# Substitutions in a minibinder against a RelE family toxin

The target is a RelE family toxin from a type II toxin-antitoxin system of Bacillaceae: MSYLANVAFSSKAEKYLRKLDKPSRDRILQAIKKLMQVPPEGDVRLLRGKSDSMRCRVGDFRIIFQQDHENDELKIILIHPRGQVYKNL

The starting design is an 83-residue, three-helix minibinder: HPESPEEKRRRFEENSREFEENKKEFFELVKQINESKDKKERRRLLEEKDEVFDALLLLGHLIGKDAEAERLFKILQEVARQQ

Co-folded model of the target and the binder:
């Protein structure tokens, strides 16, 4: 199985990750480790439209990322909570 | 190979156009959700809304409109809190 060698976080993603509680941060970091696989492992889909970006769902969070195969790098662009209202479903 | 100024402008303009299109679709989906009476259809619309919102967050970030994208997110959270 092939892996990307490096991971880079955007400033916004890094800031968000740092303010999460430890269990949530650890869960997201484990998911990121799997996203370094080629192809990425997890609940992964292409973002709406025809962009190069993908998203991975991790519990109540989403990770927006790109696999830069040219530079052997996983780019973590955004990490954010789910925007959907759960208690009305 | 750094991206030329013209390539940056073209990409910014494309992302800006997509941001506005996705914003329109986001609010239309919210309207459809509020009008929906079928649980299965409402669930489908909510999933589509989440996908459109994920795109809005990325596009907002890429064009320097993080504040507007975050404001849309806060509107969603406030609606959830009231319902």
């Amino acid at each position: 199985m092939s892996y990307l060698a490096n991971v880079a976080f955007s400033s916004k993603a890094e800031k968000y990750l740092r303010k999460l509680d430890k269990p949530s941060r650890d869960r997201i970091l484990q998911a990121i480790k799997k996203l370094m696989q080629v192809p990425p492992e997890g609940d992964v889909r292409l973002l709406r439209g025809k962009s190069d970006s993908m998203r991975c769902r991790v519990g109540d969070f989403r990770i927006i990322f790109q696999q830069d195969h040219e530079n052997d790098e996983l780019k973590i662009i955004l990490i954010h909570p789910r925007g959907q209202v759960y208690k009305n479903l | 190979h750094p991206e030329s100024p013209e390539e940056k402008r073209r990409r910014f303009e494309e992302n800006s156009r997509e941001f506005e299109e996705n914003k329109k679709e986001f609010f239309e989906l919210v309207k459809q959700i509020n009008e929906s009476k079928d649980k299965k259809e409402r669930r489908r619309l909510l999933e589509e809304k989440d996908e459109v919102f994920d795109a809005l967050l990325l596009l907002g970030h890429l064009i320097g409109k993080d504040a507007e994208a975050e404001r849309l997110f806060k509107i969603l959270q406030e609606v959830a809190r009231q319902q």

The site lies largely on the target's strands, where hydrophobic Ile64, Ile77 and Leu78 are joined by loop residue Leu47, by His80 and by basic residues including Lys12, Arg45, Arg48 and Arg62. The binder meets it mainly through helix 2, with further contacts from helices 1 and 3.

All structures and outcomes are computed by prediction, not measured. Each trial modifies, and is compared with, the reference: the leading design at that point, initially the starting one.

## Trial 1: F73L

F73L likely makes the binder neither tighter nor looser. In helix 3, Phe73 rests against target Gly83, whereas the smaller leucine finds no lasting partner. Binder Phe53 takes over Gly83, which may offset the loss, although binder Asp50 and His61 release target Arg62 and Lys12, respectively. The reference keeps Phe73.

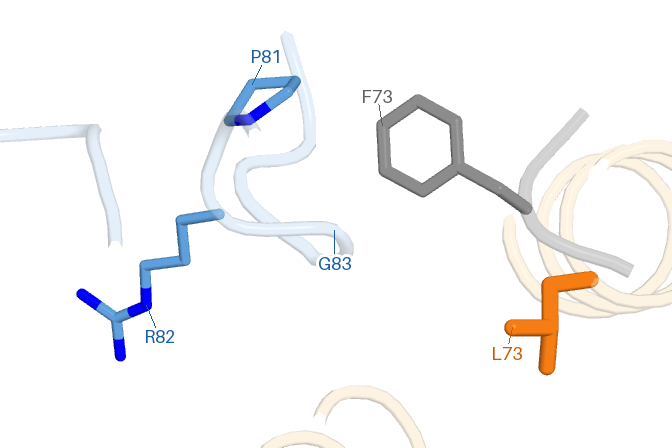
F73L beside target Pro81, Arg82 and Gly83, with the old side chain in gray, the new one in orange and target residues in blue. In every panel, a dashed line is a polar contact in that particular model; the discussion ignores those that don't recur across predictions.

## Trial 2: D54N+L76N

Predicted binding strength for D54N+L76N is lower than for the reference. Asp54, in helix 2, forms a salt bridge with target Arg62 and a hydrogen bond with target His80, while Leu76, in helix 3, only grazes target Val85. The variant cannot be placed reliably on the target. Losing the negative charge is a plausible cause, but the substitutions are not tested apart. Neither is kept.

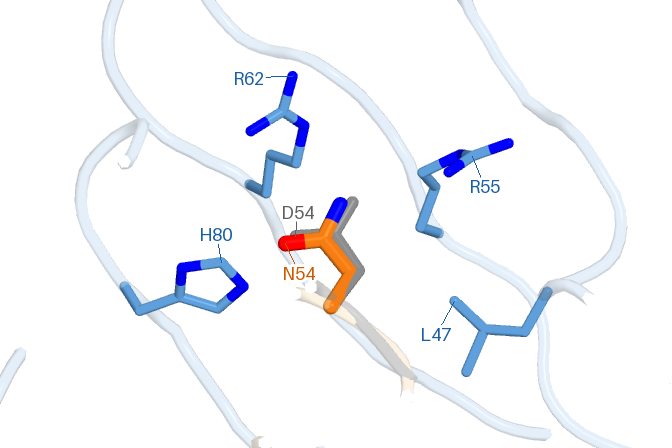
D54N, laid onto the earlier design's pose, with target Leu47, Arg55, Arg62 and His80.

## Trial 3: L58I

With L58I, modelled binding deteriorates. Leu58, in helix 2, sits against target Leu47, Ile64 and Ile77, and with isoleucine the binder's position becomes uncertain. Isoleucine is equally hydrophobic but branches closer to the backbone and suits helices less well, so shape probably matters here as well as hydrophobicity. Leu58 stays.

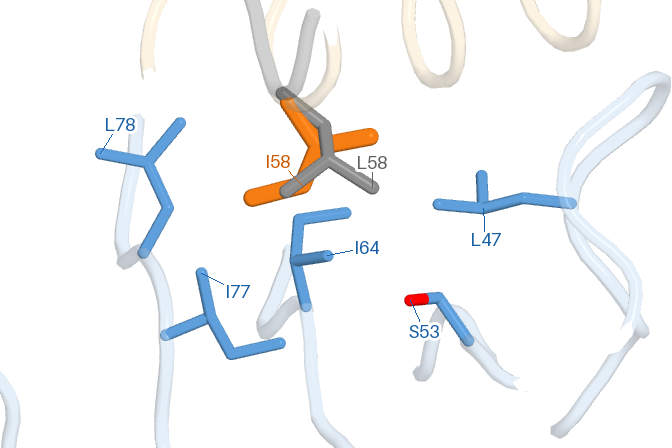
L58I among target Leu47, Ser53, Ile64, Ile77 and Leu78.

## Trial 4: D54Q+L57F

When D54Q+L57F is applied, binding is expected to weaken. Glutamine removes the charge that pairs Asp54 with target Arg62, and phenylalanine adds bulk where Leu57, one helical turn along, meets target His80. No dependable binding mode emerges, so either substitution could be responsible, and both are dropped.

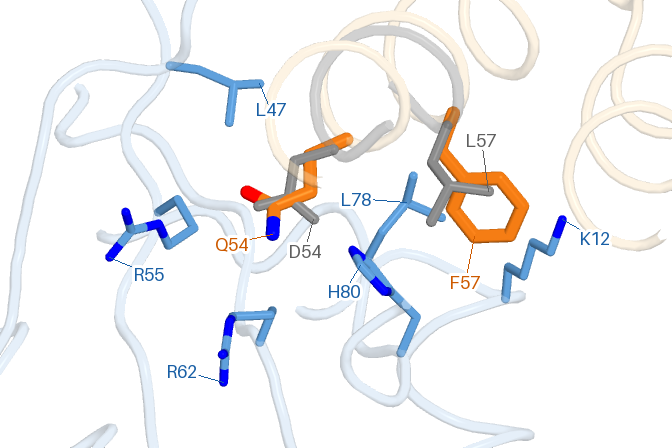
D54Q+L57F near target Arg55, Arg62, Leu78 and His80.

## Trial 5: E47N

Given E47N, the model expects improved binding. Neither glutamate nor asparagine at this helix 2 position maintains a target contact, so any effect seems indirect. Binder Leu57 now reaches target Ile64, binder Leu59 meets target Lys50, and binder Glu70 trades its salt bridge with target Lys12 for a hydrogen bond to His80. The variant becomes the reference.

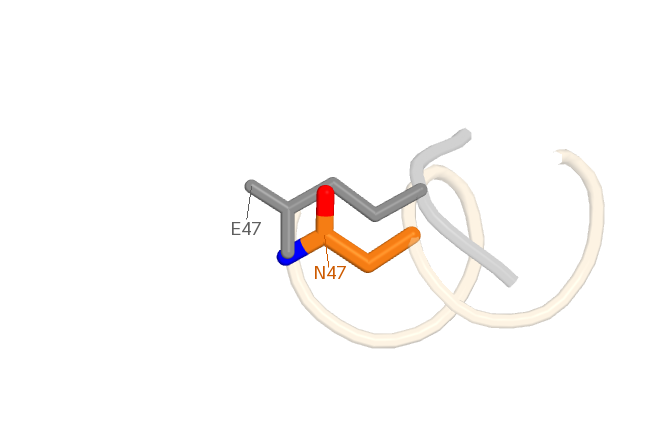
E47N, with no target residue close enough to be drawn.

## Trial 6: Q77E

Q77E yields a binder predicted to be tighter than the reference. In helix 3, Gln77 brushes target Val85 and Glu77 brushes target Gly83, while binder Leu59 loses target Lys50. These contacts do not explain the gain, although added negative charge may suit so basic a site. Glu77 is carried forward.

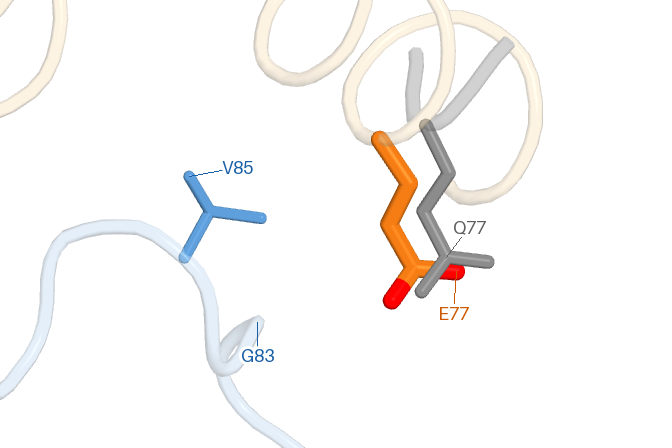
Q77E near target Gly83 and Val85.

## Trial 7: L58Y+G60A

L58Y+G60A likely makes the binder looser. Tyr58 retains the leucine's contacts with target Leu47, Lys50, Ile64 and Ile77 and adds a hydrogen bond to target Ser53; position 60 stays off the interface. However, the binder moves, perhaps to accommodate the ring. Among the losses are binder Asp50's salt bridge with target Arg57 and binder Leu57's contact with target Ile64. The pair is not adopted.

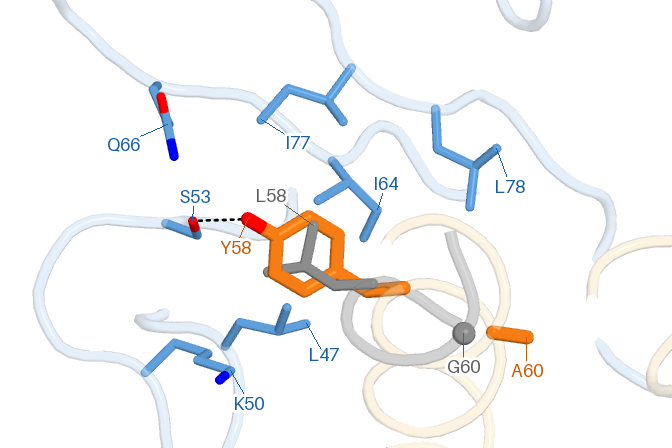
L58Y+G60A with target Leu47, Lys50, Ser53, Ile64 and Ile77.

## Trial 8: L58Y

Binding strength for L58Y alone seems, in the model, far lower than for the reference. The tyrosine hydrogen-bonds to target Ser53 and Gln66, but the binder is again displaced. Binder Asp50 loses its salt bridges with target Arg57 and Arg62, and new ones from binder Glu51 to target Arg55 and Arg57 apparently do not compensate. By comparison, Ala60 seems to soften the penalty in trial 7. The reference retains Leu58.

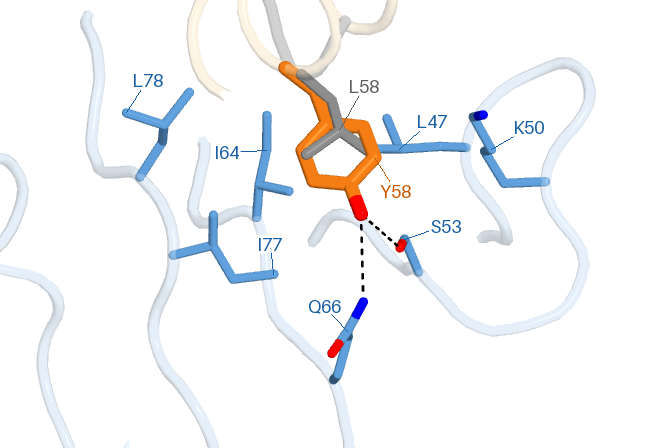
L58Y with target Leu47, Ser53, Ile64, Gln66 and Ile77.

## Trial 9: E18N+F73T

With E18N+F73T, predicted binding deteriorates sharply. Position 18, in helix 1, has only glancing contact before and after. Phe73 now lies across target His80, Pro81, Arg82 and Gly83, and the small threonine holds none of them, leaving the binder reseated. Leucine was tolerated here in an earlier reference, so loss of hydrophobic bulk may matter more than loss of the ring, though E18N could contribute. Both are discarded.

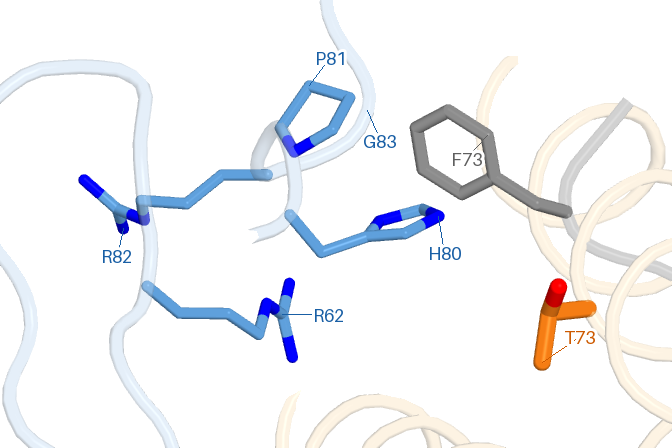
F73T beside target His80, Pro81, Arg82 and Gly83.

## Trial 10: R43K

When R43K is applied, modelled binding should persist essentially unchanged. Arg43, in helix 2, skims target Lys87, while lysine leans on target Leu89 and binder Glu77 gains target Val85. The substitution conserves charge at the rim of the site, which may explain its neutrality. The reference is unchanged.

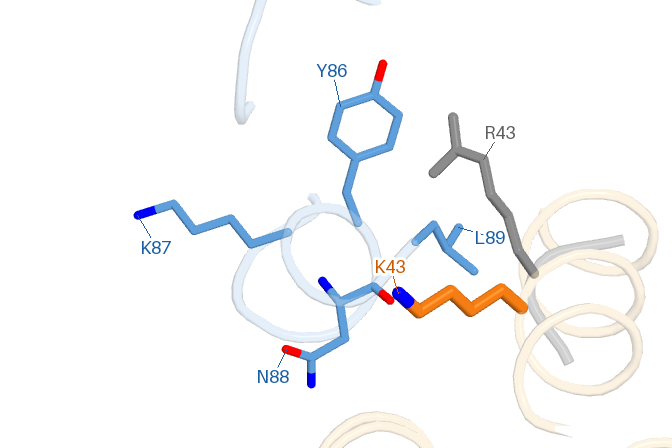
R43K near target Tyr86, Lys87, Asn88 and Leu89.

## Trial 11: E18Y+D54F

Given E18Y+D54F, the model expects greatly diminished binding. Glu18 is marginal to the interface, but Asp54 here touches target Leu47 and forms salt bridges with target Arg55 and Arg62. Phenylalanine cannot supply that charge pairing, and the variant has no well-defined placement. Position 54 is the likelier cause, though it is not isolated. Neither substitution is retained.

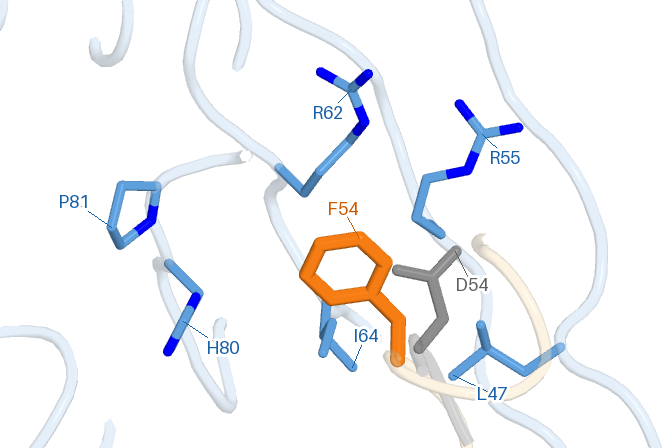
D54F with target Leu47, Arg55, Arg62 and His80.

## Trial 12: L59Y

L59Y gives a binder predicted to be looser than the reference. Leu59, in helix 2, just reaches target Lys50, whereas tyrosine hydrogen-bonds to the target backbone at Arg48, Lys50 and Ser51. Meanwhile binder Asp50, Phe53 and Leu57 lose target Arg57, Arg62 and Ile64, respectively. Gripping this loop may come at the expense of the central contacts. Leu59 remains.

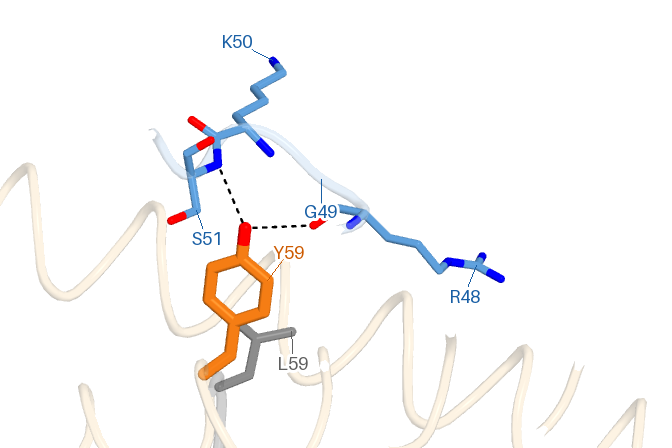
L59Y against target Arg48, Gly49, Lys50 and Ser51.

## Trial 13: E51W+D54H

E51W+D54H likely makes the binder much looser. In helix 2, Glu51 pairs with target Arg45, and Asp54 with target Arg55 and Arg62. Both carboxylates give way to rings, and the complex can no longer be modelled with confidence. This is consistent with a need for acidic residues opposite the arginines. The pair is rejected.

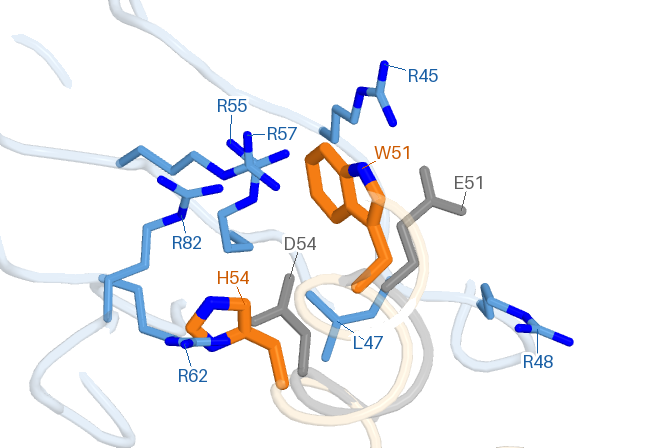
E51W+D54H, laid onto the earlier design's pose, with target Arg45, Arg48, Arg55 and Arg62.

## Trial 14: A55L+L58Y

Predicted binding strength for A55L+L58Y is higher than for the reference. Ala55, in helix 2, hardly reaches target Leu47 and Arg48, while leucine settles against target Lys50, which position 58 gives up. Tyr58 keeps target Leu47, Ile64 and Ile77 and hydrogen-bonds to Ser53 and Gln66. Binder Asp50 loses its salt bridges, as in trial 8, so that loss alone cannot explain the earlier result.

Adding Leu55 turns the penalty of L58Y into a gain, perhaps by supporting the helix so that the ring fits without displacing the binder. A55L is not tested alone. Both substitutions enter the reference.

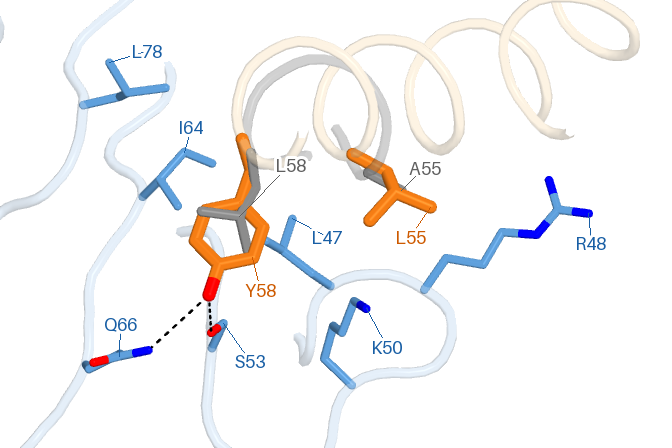
A55L+L58Y with target Leu47, Lys50, Ser53, Ile64 and Gln66.

## Trial 15: E51N+L57K

With E51N+L57K, computed binding falls steeply. Asn51 replaces the salt bridge to target Arg45 with a hydrogen bond to target Arg55. Lys57 keeps the leucine's contact with target His80 and adds target Leu78, but brings a charge to that nonpolar side chain. Both substitutions make the binder more positive against a basic surface, a plausible shared cost. Neither is kept.

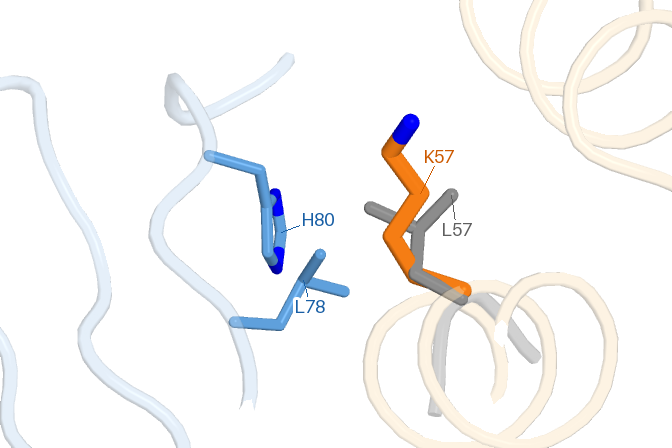
L57K beside target Leu78 and His80.

## Trial 16: L46F+L57Y

When L46F+L57Y is applied, binding is expected to weaken greatly. In helix 2, Leu46 has no persistent partner in this reference, while phenylalanine reaches target Val85 and Tyr86. Tyr57 meets target His80 as leucine does, and binder Asp50 regains its salt bridges. The contacts do not account for the decline, and both leucines stay.

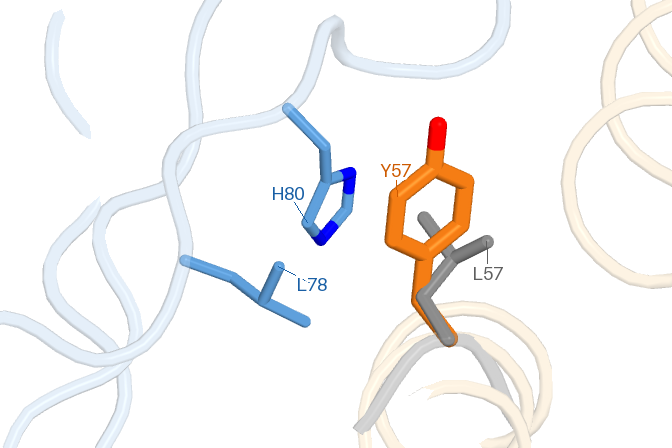
L57Y beside target Leu78 and His80.

## Trial 17: E18Q+D50Y

Given E18Q+D50Y, the model expects much poorer binding. Glu18 now forms a salt bridge with target Lys50, which glutamine reduces to a hydrogen bond. Asp50, in helix 2, currently lacks a stable contact, whereas tyrosine lies against target Arg82 and Gly83. The added contact may not repay the loss of negative charge at both positions. The reference stands.

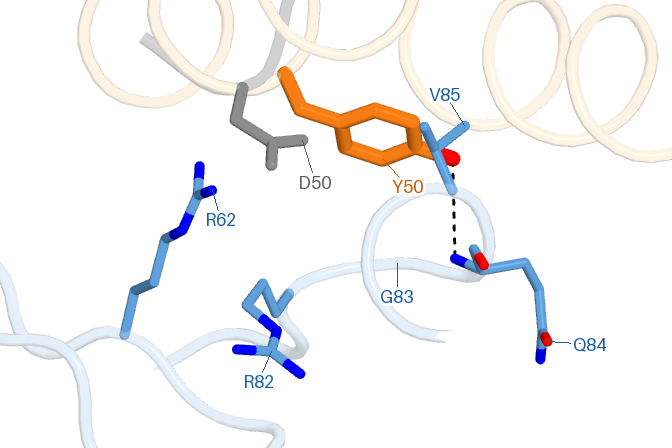
D50Y near target Arg62, Arg82 and Gly83.

## Trial 18: K49L+H61F

K49L+H61F produces a binder predicted to be tighter than the reference. In helix 2, Lys49 grazes target Gln84, and leucine makes no sustained contact. Phe61 keeps the histidine's contacts with target Lys12 and Leu78 and extends to target Ile77, while binder Asp50 forms salt bridges with target Arg62 and Arg82. A more hydrophobic ring and the removal of a positive charge could each help, but their effects are not separated. Both are adopted.

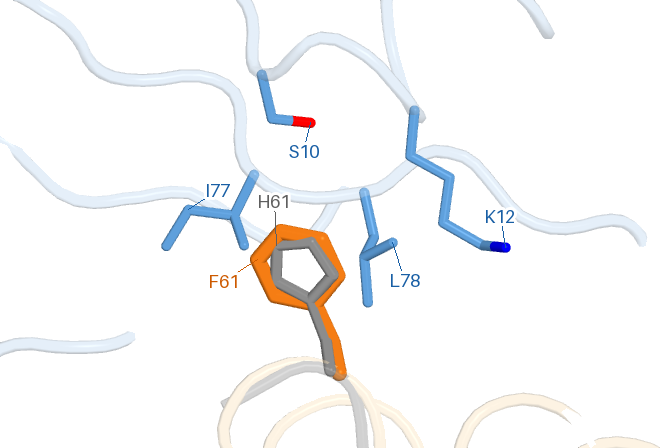
H61F with target Ser10, Lys12, Ile77 and Leu78.

## Final design

The best design overall carries E47N+K49L+A55L+L58Y+H61F+Q77E. Its modelled interface is confident, and its predicted binding is far stronger than that of the starting design.

Its sequence is: HPESPEEKRRRFEENSREFEENKKEFFELVKQINESKDKKERRRLLNELDEVFDLLLYLGFLIGKDAEAERLFKILEEVARQQ

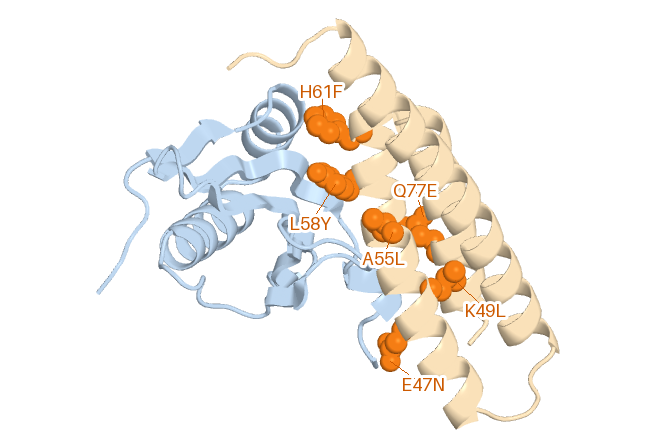
The final complex, with the target in pale blue, the binder in pale orange and side chains that differ from the start as orange spheres.

## What the target wants from a binder

The predictions favor a hydrophobic center on helix 2. Binder Leu57, Tyr58 and Phe61 together cover target Leu47, Ile64, Ile77 and Leu78, and the tyrosine also hydrogen-bonds to target Ser53 and Gln66. Tyrosine is favored only alongside Leu55, which lies against target Arg48 and Lys50. On helix 3, a large hydrophobic residue at position 73 suits target His80 and Arg82.

Around this center, the predictions favor acidic side chains. Binder Asp50, Glu51 and Asp54 engage target Arg45, Arg55, Arg57, Arg62 and Arg82, while binder Glu18, Glu25 and Asp66 pair with target Lys50, Arg48 and Lys12, respectively. Charge is not a universal rule, since neutral asparagine is preferred to glutamate at binder position 47, which makes no lasting contact.

The predictions argue against isoleucine or unsupported tyrosine at binder position 58, and against tyrosine at 59. Every variant replacing Asp50, Glu51, Asp54 or Leu57 also fares worse, although each carries a second substitution. Extra contacts alone are a poor guide: new rings are favored where the center can accommodate them and the surrounding acidic residues are retained.